The target is a Sel1 repeat family protein from Gammaproteobacteria.

Target sequence: MVSQAIKARNDYLRGRRLETGDGCPVDLVFAAYFYRRAALRGLAEAQHALGFLYATGQGVTLNETMAVHWFEAAARQNQVSAQHNLGVMYAEGRGVPRNEEIAVRWFYQAALGGSAEAREWLARCEPGQAIGNNP

Starting nanobody, numbered sequentially along the chain: QLQLVESGGGLVQAGGSLRLSCTASGSTGVMGWFRQGPGKEREFVAYIFLRSGKTYYADSVKGRFTISRDNAKNTLYLQMNSLKSEDTAVYYCAALVLSRSDDVAVWGKGTRVTVSS

Computed backbone of the complex, before any changes:
């Protein structure tokens, strides 16, 4: 039996080939279709990819609210690029009301790669404070 | 198109100061400075939100470095005071943008800062 994770990974890889034209012509509409299938199964990389297509209107109609939705799903799974992109969306007020403090928290988490130690430290960090290791 | 041009790096003795500049055509909402020291990964130094002017600093530079901007000239600055040998690095100006990959920013070429004892 093929696991849900394997099905999601296979759909994601198919989407990647269609997005990049690897062995096939570029087809962003079908790339988005396969990314959506993988994203609905919870694959963070696909959630990030689908969010990006919504944020840029590639293969789907531009929809920044949907972009934030999918970026947030991936970011909560520690997908670093989605954490960064969610930070940009908050910093610029795209698909959400602008909130620079939320943006900083997501940028910091993305810069640290989403490690458990960084998340614990970030929970203690206030806007306007230095970002770094506390013993 | 967003283009970043850095300047102001150089050789300085410990305890000294340098001011880095970054000219940014087509600024985004957030800009910052990162650095990469010998044998280290690139690390955050400071951010500034262009709309509010709010600033954020890495703990290792707080109190010694000041990020600022001149909107009329589209120029980002990093004033570095009380420099230590540990501050030796290539310093990169960055503008945070949406990214499809792990590259989270548009980067300048970098400017080298060497702090000698």
């Amino acid at each position: 039996m093929v696991s849900q994770a394997i099905k999601a990974r296979n759909d994601y890889l198919r989407g990647r080939r269609l997005e990049t034209g690897d062995g096939c012509p570029v087809d962003l509409v079908f790339a988005a279709y396969f990314y959506r299938r993988a994203a609905l199964r919870g694959l963070a990389e696909a959630q990030h990819a689908l969010g990006f297509l919504y944020a840029t209107g590639q293969g789907v109609t531009l929809n920044e609210t949907m972009a934030v939705h999918w970026f947030e799903a991936a970011a909560r799974q520690n997908q670093v690029s989605a954490q960064h992109n969610l930070g940009v969306m908050y910093a610029e007020g795209r698909g959400v009301p602008r909130n620079e403090e939320i943006a900083v928290r997501w940028f910091y988490q993305a810069a640290l790669g989403g490690s458990a130690e960084a998340r614990e430290w970030l929970a203690r960090c206030e806007p306007g404070q230095a970002i770094g290791n506390n013993p | 198109q967003l283009q970043l041009v850095e300047s102001g790096g150089g050789l300085v003795q410990a305890g000294g100061s340098l001011r880095l500049s970054c000219t940014a055509s087509g600024s985004t909402g957030v800009m910052g400075w990162f650095r990469q020291g010998p044998g280290k990964e690139r690390e955050f130094v400071a951010y500034i939100f262009l709309r509010s002017g709010k600033t954020y600093y890495a703990d290792s530079v707080k109190g010694r470095f000041t990020i600022s901007r001149d909107n009329a000239k589209n120029t980002l600055y990093l004033q570095m005071n009380s420099l230590k040998s540990e501050d030796t690095a290539v310093y990169y100006c960055a503008a945070l943008v949406l990214s499809r990959s792990d590259d989270v920013a548009v980067w300048g070429k970098g400017t080298r800062v060497t702090v000698s004892s």

All structures and binding outcomes here are computer predictions, not measurements.

## Variant 1: positions 49, 51 and 104

With binder phenylalanine 49 to histidine, arginine 51 to aspartate and valine 104 to asparagine, predicted affinity goes down. Phe49 rests against target Ala91, Glu100, Ala103 and Val104, whereas His49 hydrogen-bonds to target Arg98 and the Ala91 backbone, possibly a poor exchange for aromatic packing. The binder shifts, Asp51 finds no steady partner, and Asn104 loses the backbone hydrogen bond to target His84. The starting design remains the running best.

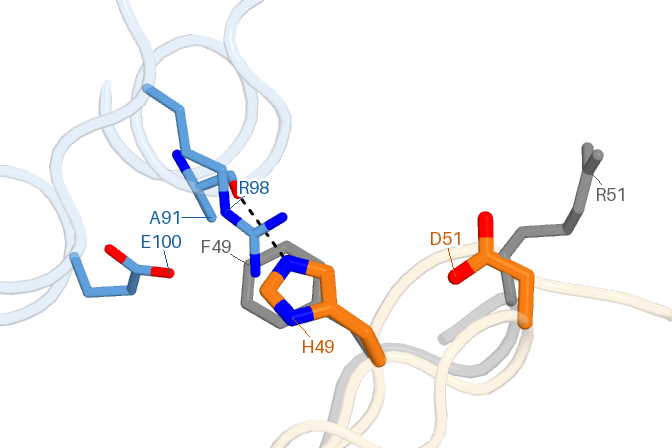
Phenylalanine 49 to histidine and arginine 51 to aspartate, overlaid near target Ala91, Arg98 and Glu100, with old side chains gray, new ones orange and target residues blue. Only one of the repeated predictions is pictured each time, with dashes for its possible hydrogen bonds; the discussion ignores those that don't recur across predictions.

## Variant 2: positions 96 and 99

Taken together, leucine 96 to isoleucine and serine 99 to alanine are a predicted gain for binding. Ile96 keeps target Phe107 but leaves His84. Ala99 retains the hydrogen bonds to target His48 and Asn85, which use its backbone and need no hydroxyl. Binder Leu98 trades target Met89 for Phe52. These contacts do not clearly explain the gain. Both replacements carry forward.

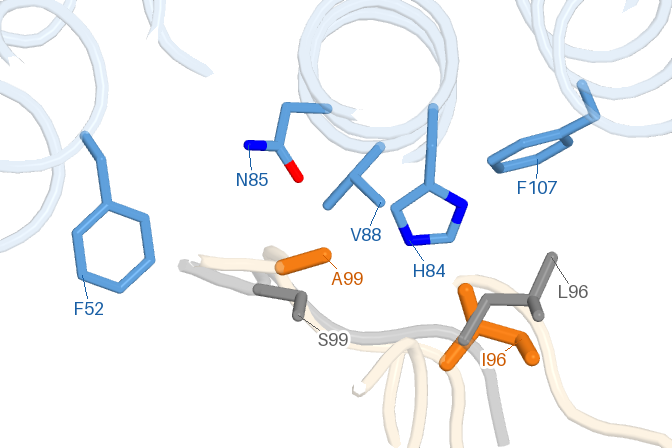
Leucine 96 to isoleucine and serine 99 to alanine near target His84, Asn85 and Phe107.

## Variant 3: positions 29, 56 and 98

The thing to know about glycine 29 to histidine, tyrosine 56 to methionine and leucine 98 to tryptophan is that they greatly weaken the modelled interaction. His29 contacts target Val88 and Glu92, and Trp98 extends to target Ala55, Phe71, Met89 and Arg94, but Met56 loses target Val104. The added bulk may explain why the binder moves.

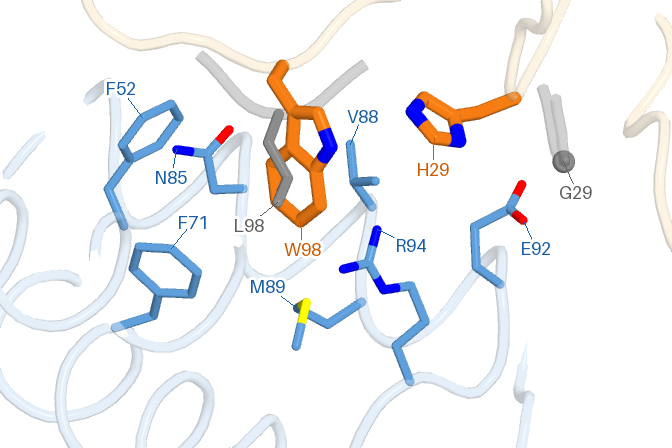
Leucine 98 to tryptophan and glycine 29 to histidine near target Phe52, Val88 and Glu92.

## Variant 4: positions 97 and 99

Carrying valine 97 to histidine and alanine 99 to serine, the binder is severely impaired in predicted binding. The old residues make backbone hydrogen bonds to target His48, His84 and Asn85, but the variant cannot be placed reliably. The starting design accommodates Ser99, making His97 the likelier cause.

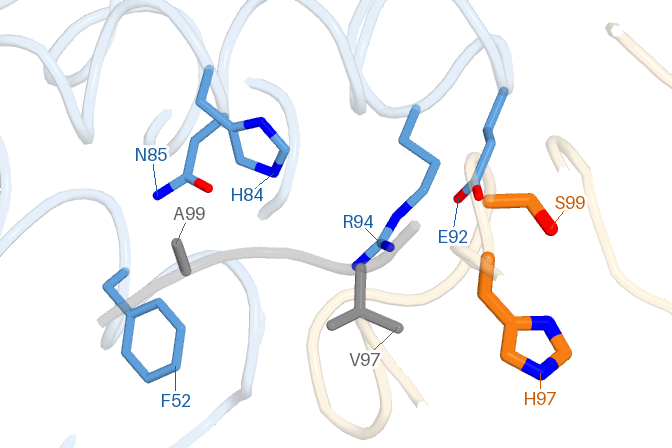
Valine 97 to histidine and alanine 99 to serine, overlaid on the earlier pose near target His84 and Asn85.

## Variant 5: positions 30 and 51

Once valine 30 to threonine and arginine 51 to serine are made, the binder is expected to grip far more loosely than the running best. Ser51 removes a positive charge beside target Arg98, which should ease repulsion. However, the binder shifts, position 30 moves from target Phe107 to Trp121, and Gly29 loses its backbone bond to target Glu92.

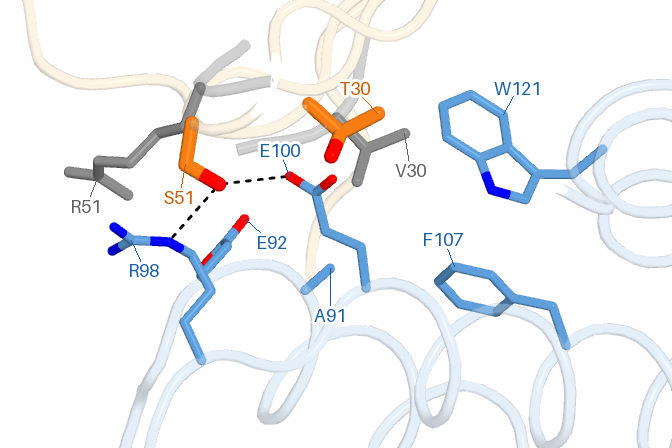
Valine 30 to threonine and arginine 51 to serine near target Arg98, Phe107 and Trp121.

## Variant 6: positions 51, 102 and 104

Adding arginine 51 to serine, aspartate 102 to glycine and valine 104 to proline is predicted to make binding much weaker. Ser51 hydrogen-bonds to target Arg98 and Pro104 reaches target Glu117, but binder Ala99 and Ser101 lose backbone bonds to target His48 and Ser81. Position 102 has no stable contact either way. Glycine and proline may reshape the binding loop.

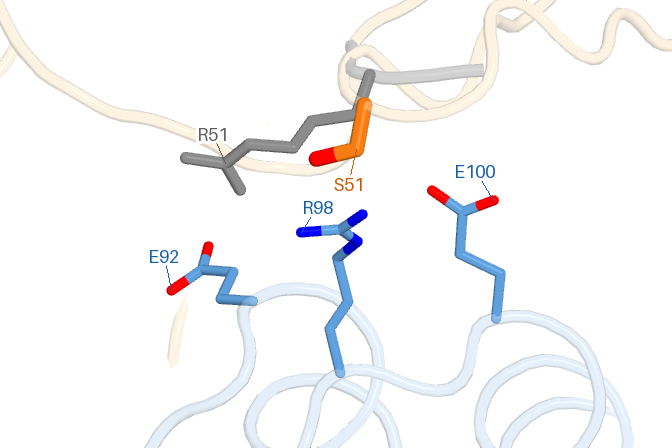
Arginine 51 to serine near target Glu92, Arg98 and Glu100.

## Variant 7: positions 29 and 96

With glycine 29 to asparagine and isoleucine 96 to serine, predicted affinity falls sharply. The binder moves, and position 29 swaps its hydrogen bond from target Glu92 to the Ala91 backbone. Ser96 still touches target Phe107, though a small polar side chain probably covers that ring poorly.

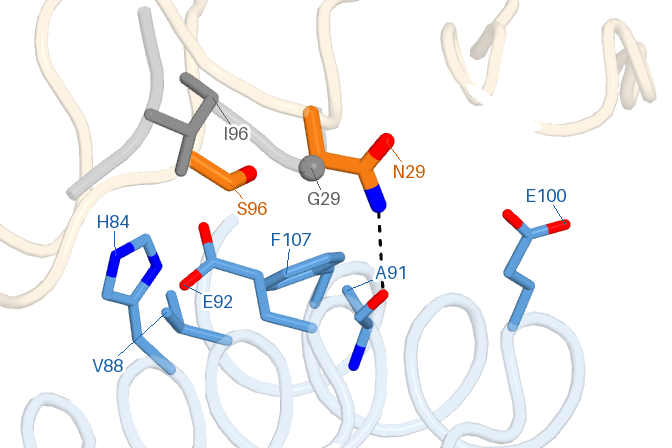
Glycine 29 to asparagine and isoleucine 96 to serine near target Ala91, Glu92 and Phe107.

## Variant 8: positions 96, 98 and 104

Taken together, isoleucine 96 to methionine, leucine 98 to lysine and valine 104 to isoleucine are a large predicted loss. The new contacts are uncertain because no dependable arrangement emerges. Leu98 normally sits against target Phe52, Asn85 and Val88, a largely nonpolar site where lysine's charge could be costly.

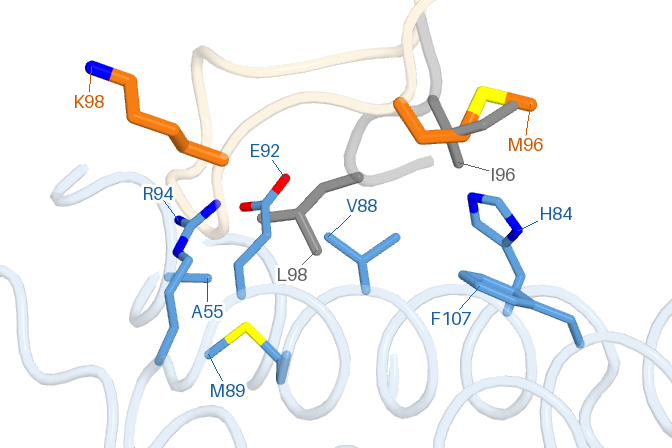
Isoleucine 96 to methionine and leucine 98 to lysine, overlaid on the earlier pose near target Val88 and Phe107.

## Variant 9: positions 98, 100 and 103

The main point about leucine 98 to glycine, arginine 100 to glutamate and aspartate 103 to serine is that they greatly weaken predicted binding, leaving the binder's placement unclear. Asp103 has no steady contact to lose, but glycine removes Leu98's packing side chain. Arg100 forms a salt bridge with target Glu19, which glutamate would probably repel.

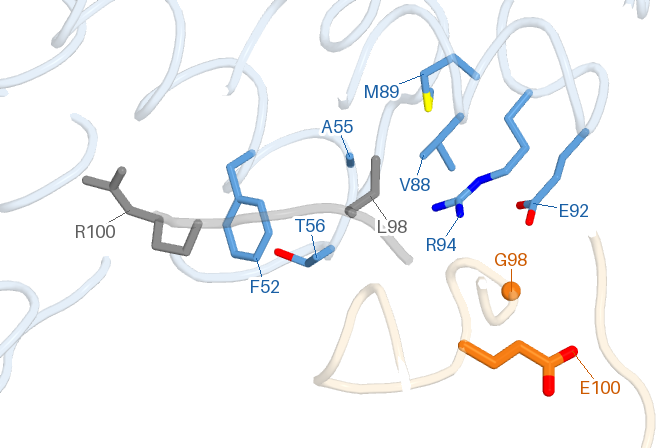
Leucine 98 to glycine and arginine 100 to glutamate, overlaid on the earlier pose near target Phe52 and Val88.

## Variant 10: positions 100 and 101

Carrying arginine 100 to tryptophan and serine 101 to glutamate, the binder is heavily impaired in predicted binding and has no trustworthy placement. Ser101 ordinarily makes a backbone bond to target Ser81, while Arg100 engages target Glu19, Tyr35, Ala49 and Phe52. Tryptophan cannot form the salt bridge, which may contribute.

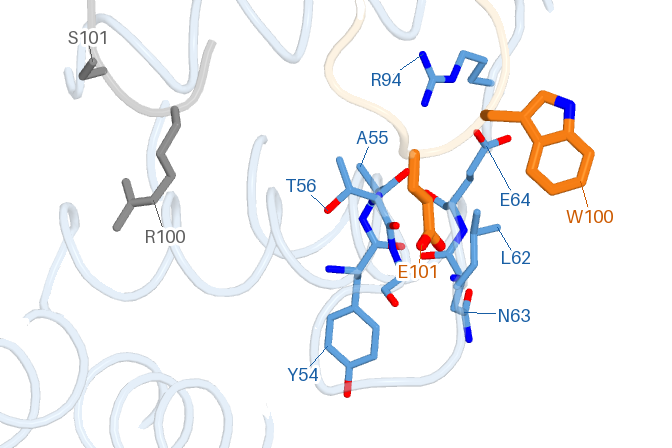
Arginine 100 to tryptophan and serine 101 to glutamate, overlaid on the earlier pose near target Tyr54, Glu64 and Arg94.

## Variant 11: positions 96 and 99

Once isoleucine 96 to leucine and alanine 99 to proline are made, the predicted grip is far looser. The binder shifts and Leu96 adds target Trp121. Pro99 keeps the bond to target Asn85 but loses His48, plausibly because proline lacks a backbone amide hydrogen.

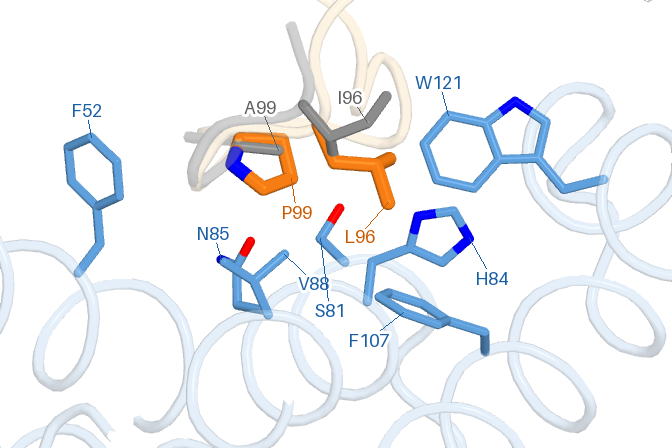
Isoleucine 96 to leucine and alanine 99 to proline near target Asn85, Phe107 and Trp121.

## Variant 12: positions 49, 96 and 104

Adding phenylalanine 49 to tryptophan, isoleucine 96 to leucine and valine 104 to tyrosine is expected to make binding tighter. In a shifted pose, Trp49 keeps phenylalanine's partners and adds target Phe107, while Leu96 gains target His84 and Trp121. Valine 104 touches only target His84, whereas tyrosine also reaches Ser115 and Glu117 and hydrogen-bonds to Ser81. The larger rings probably fill available space, though no replacement is tested alone. All three carry forward.

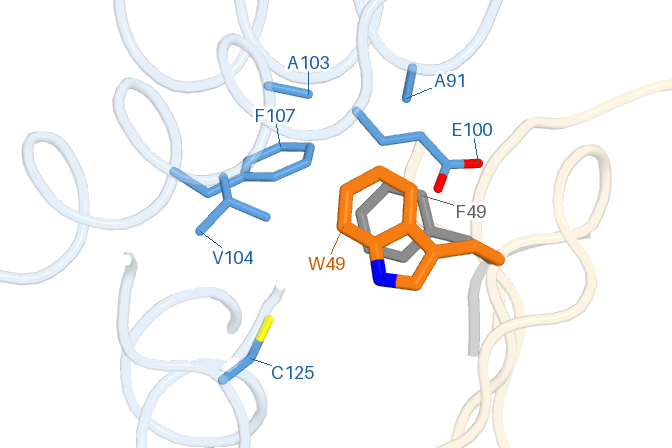
Phenylalanine 49 to tryptophan near target Ala91, Val104 and Phe107.

## Variant 13: positions 55 and 104

With threonine 55 to glutamine and tyrosine 104 to serine, computed affinity drops steeply. Gln55 loses threonine's hydrogen bonds to target Asn133. Ser104 holds target His84 and bonds to Glu117 but gives up Ser81 and Ser115, suggesting that tyrosine's reach matters.

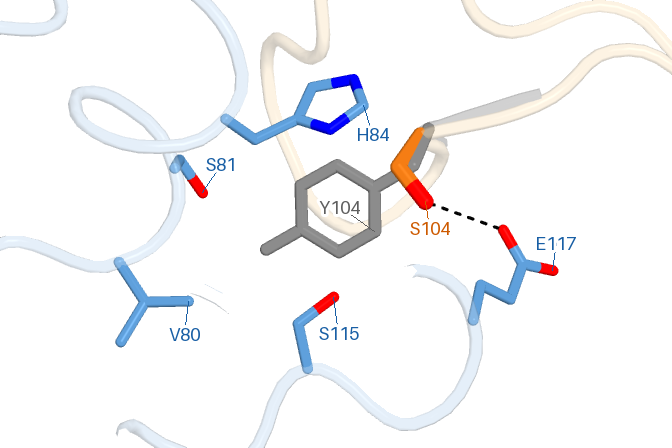
Tyrosine 104 to serine near target Ser81, His84, Ser115 and Glu117.

## Variant 14: positions 49, 99 and 100

Together, tryptophan 49 to arginine, alanine 99 to leucine and arginine 100 to isoleucine amount to a major predicted loss, with no reliable bound structure. Putting charge in place of Trp49's largely nonpolar packing and removing the salt bridge to target Glu19 could both contribute.

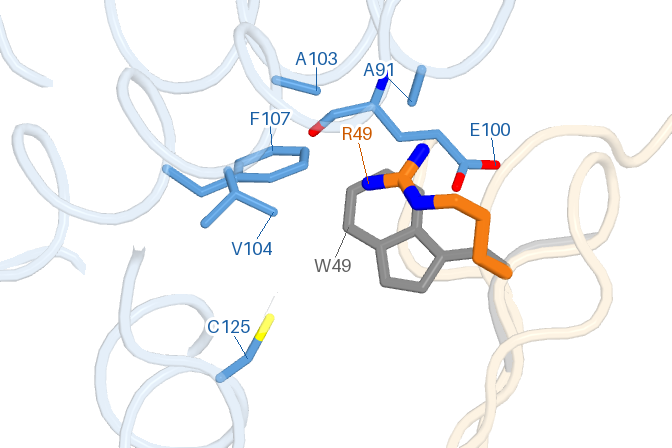
Tryptophan 49 to arginine, overlaid on the earlier pose near target Ala91, Val104 and Phe107.

## Variant 15: positions 51 and 55

The thing to know about arginine 51 to glycine and threonine 55 to alanine is that they strengthen the predicted interaction. Gly51 removes the like charge beside target Arg98 and gains a backbone bond to target Glu100, while Ala55 gives up target Asn133. The new bond may matter, since charge relief does not rescue the earlier Ser51 and Asp51 variants, which also carry other changes. Both replacements carry forward.

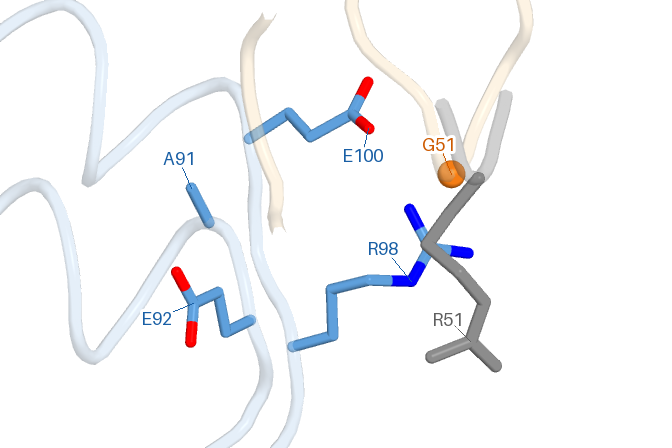
Arginine 51 to glycine near target Arg98 and Glu100.

## Variant 16: positions 32 and 99

Carrying glycine 32 to proline and alanine 99 to leucine, the binder is strongly impaired in modelled binding. Pro32 loses a glancing contact with target Trp121. Leu99 keeps its backbone bonds and adds packing against target Ser81 and His84, but binder Ser101 loses its bond to that serine, perhaps through crowding.

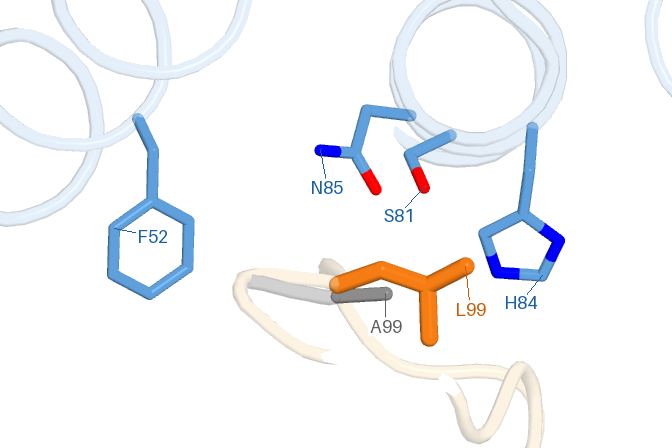
Alanine 99 to leucine near target Ser81, His84 and Asn85.

## Variant 17: positions 96 and 104

Once leucine 96 to phenylalanine and tyrosine 104 to valine are made, the binder is expected to hold much more loosely. Phe96 keeps leucine's partners. Binder Val104 retains target His84 and Glu117 but loses Ser81 and Ser115. This again points to tyrosine, although Phe96's bulk may contribute.

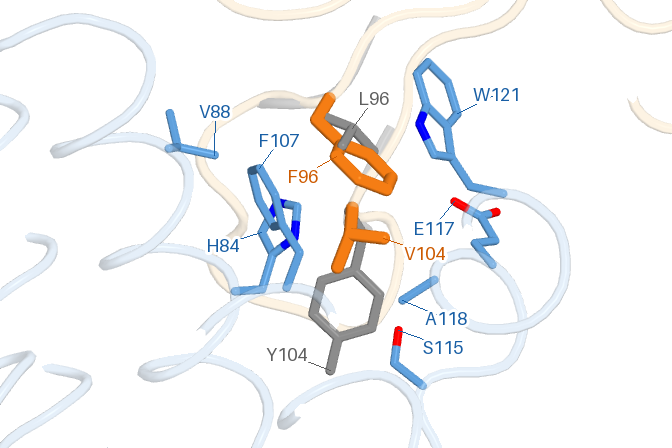
Leucine 96 to phenylalanine and tyrosine 104 to valine near target His84, Phe107 and Glu117.

## What the target favors

Variant 15 is the overall best, with far better predicted binding than the start. It differs by Trp49, Gly51, Ala55, Ala99 and Tyr104.

Final sequence: QLQLVESGGGLVQAGGSLRLSCTASGSTGVMGWFRQGPGKEREFVAYIWLGSGKAYYADSVKGRFTISRDNAKNTLYLQMNSLKSEDTAVYYCAALVLARSDDYAVWGKGTRVTVSS

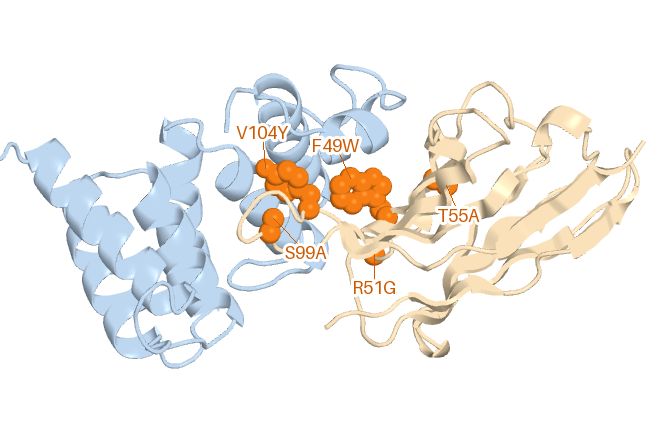
The final complex, with the target pale blue, the binder pale orange and side chains that differ from the start as orange spheres.

Because replacements come in groups, individual preferences are inferences. The predictions favor a binder loop whose positions 97, 99 and 101 make backbone bonds to target His48, Ser81, His84 and Asn85, with a small residue at 99. Medium hydrophobic side chains suit position 96, against target Phe107 and Trp121, and position 98, against target Phe52 and Val88. Arginine at 100 supplies the charge for target Glu19.

They also favor tryptophan at 49 for the patch around target Ala91 and Phe107, tyrosine at 104 to reach target Ser81 and Ser115, and glycine at 51 beside target Glu100. They disfavor polar or charged residues at 49, 96 and 98, extra bulk at 96 through 99, proline in this loop, and loss of binder Arg100.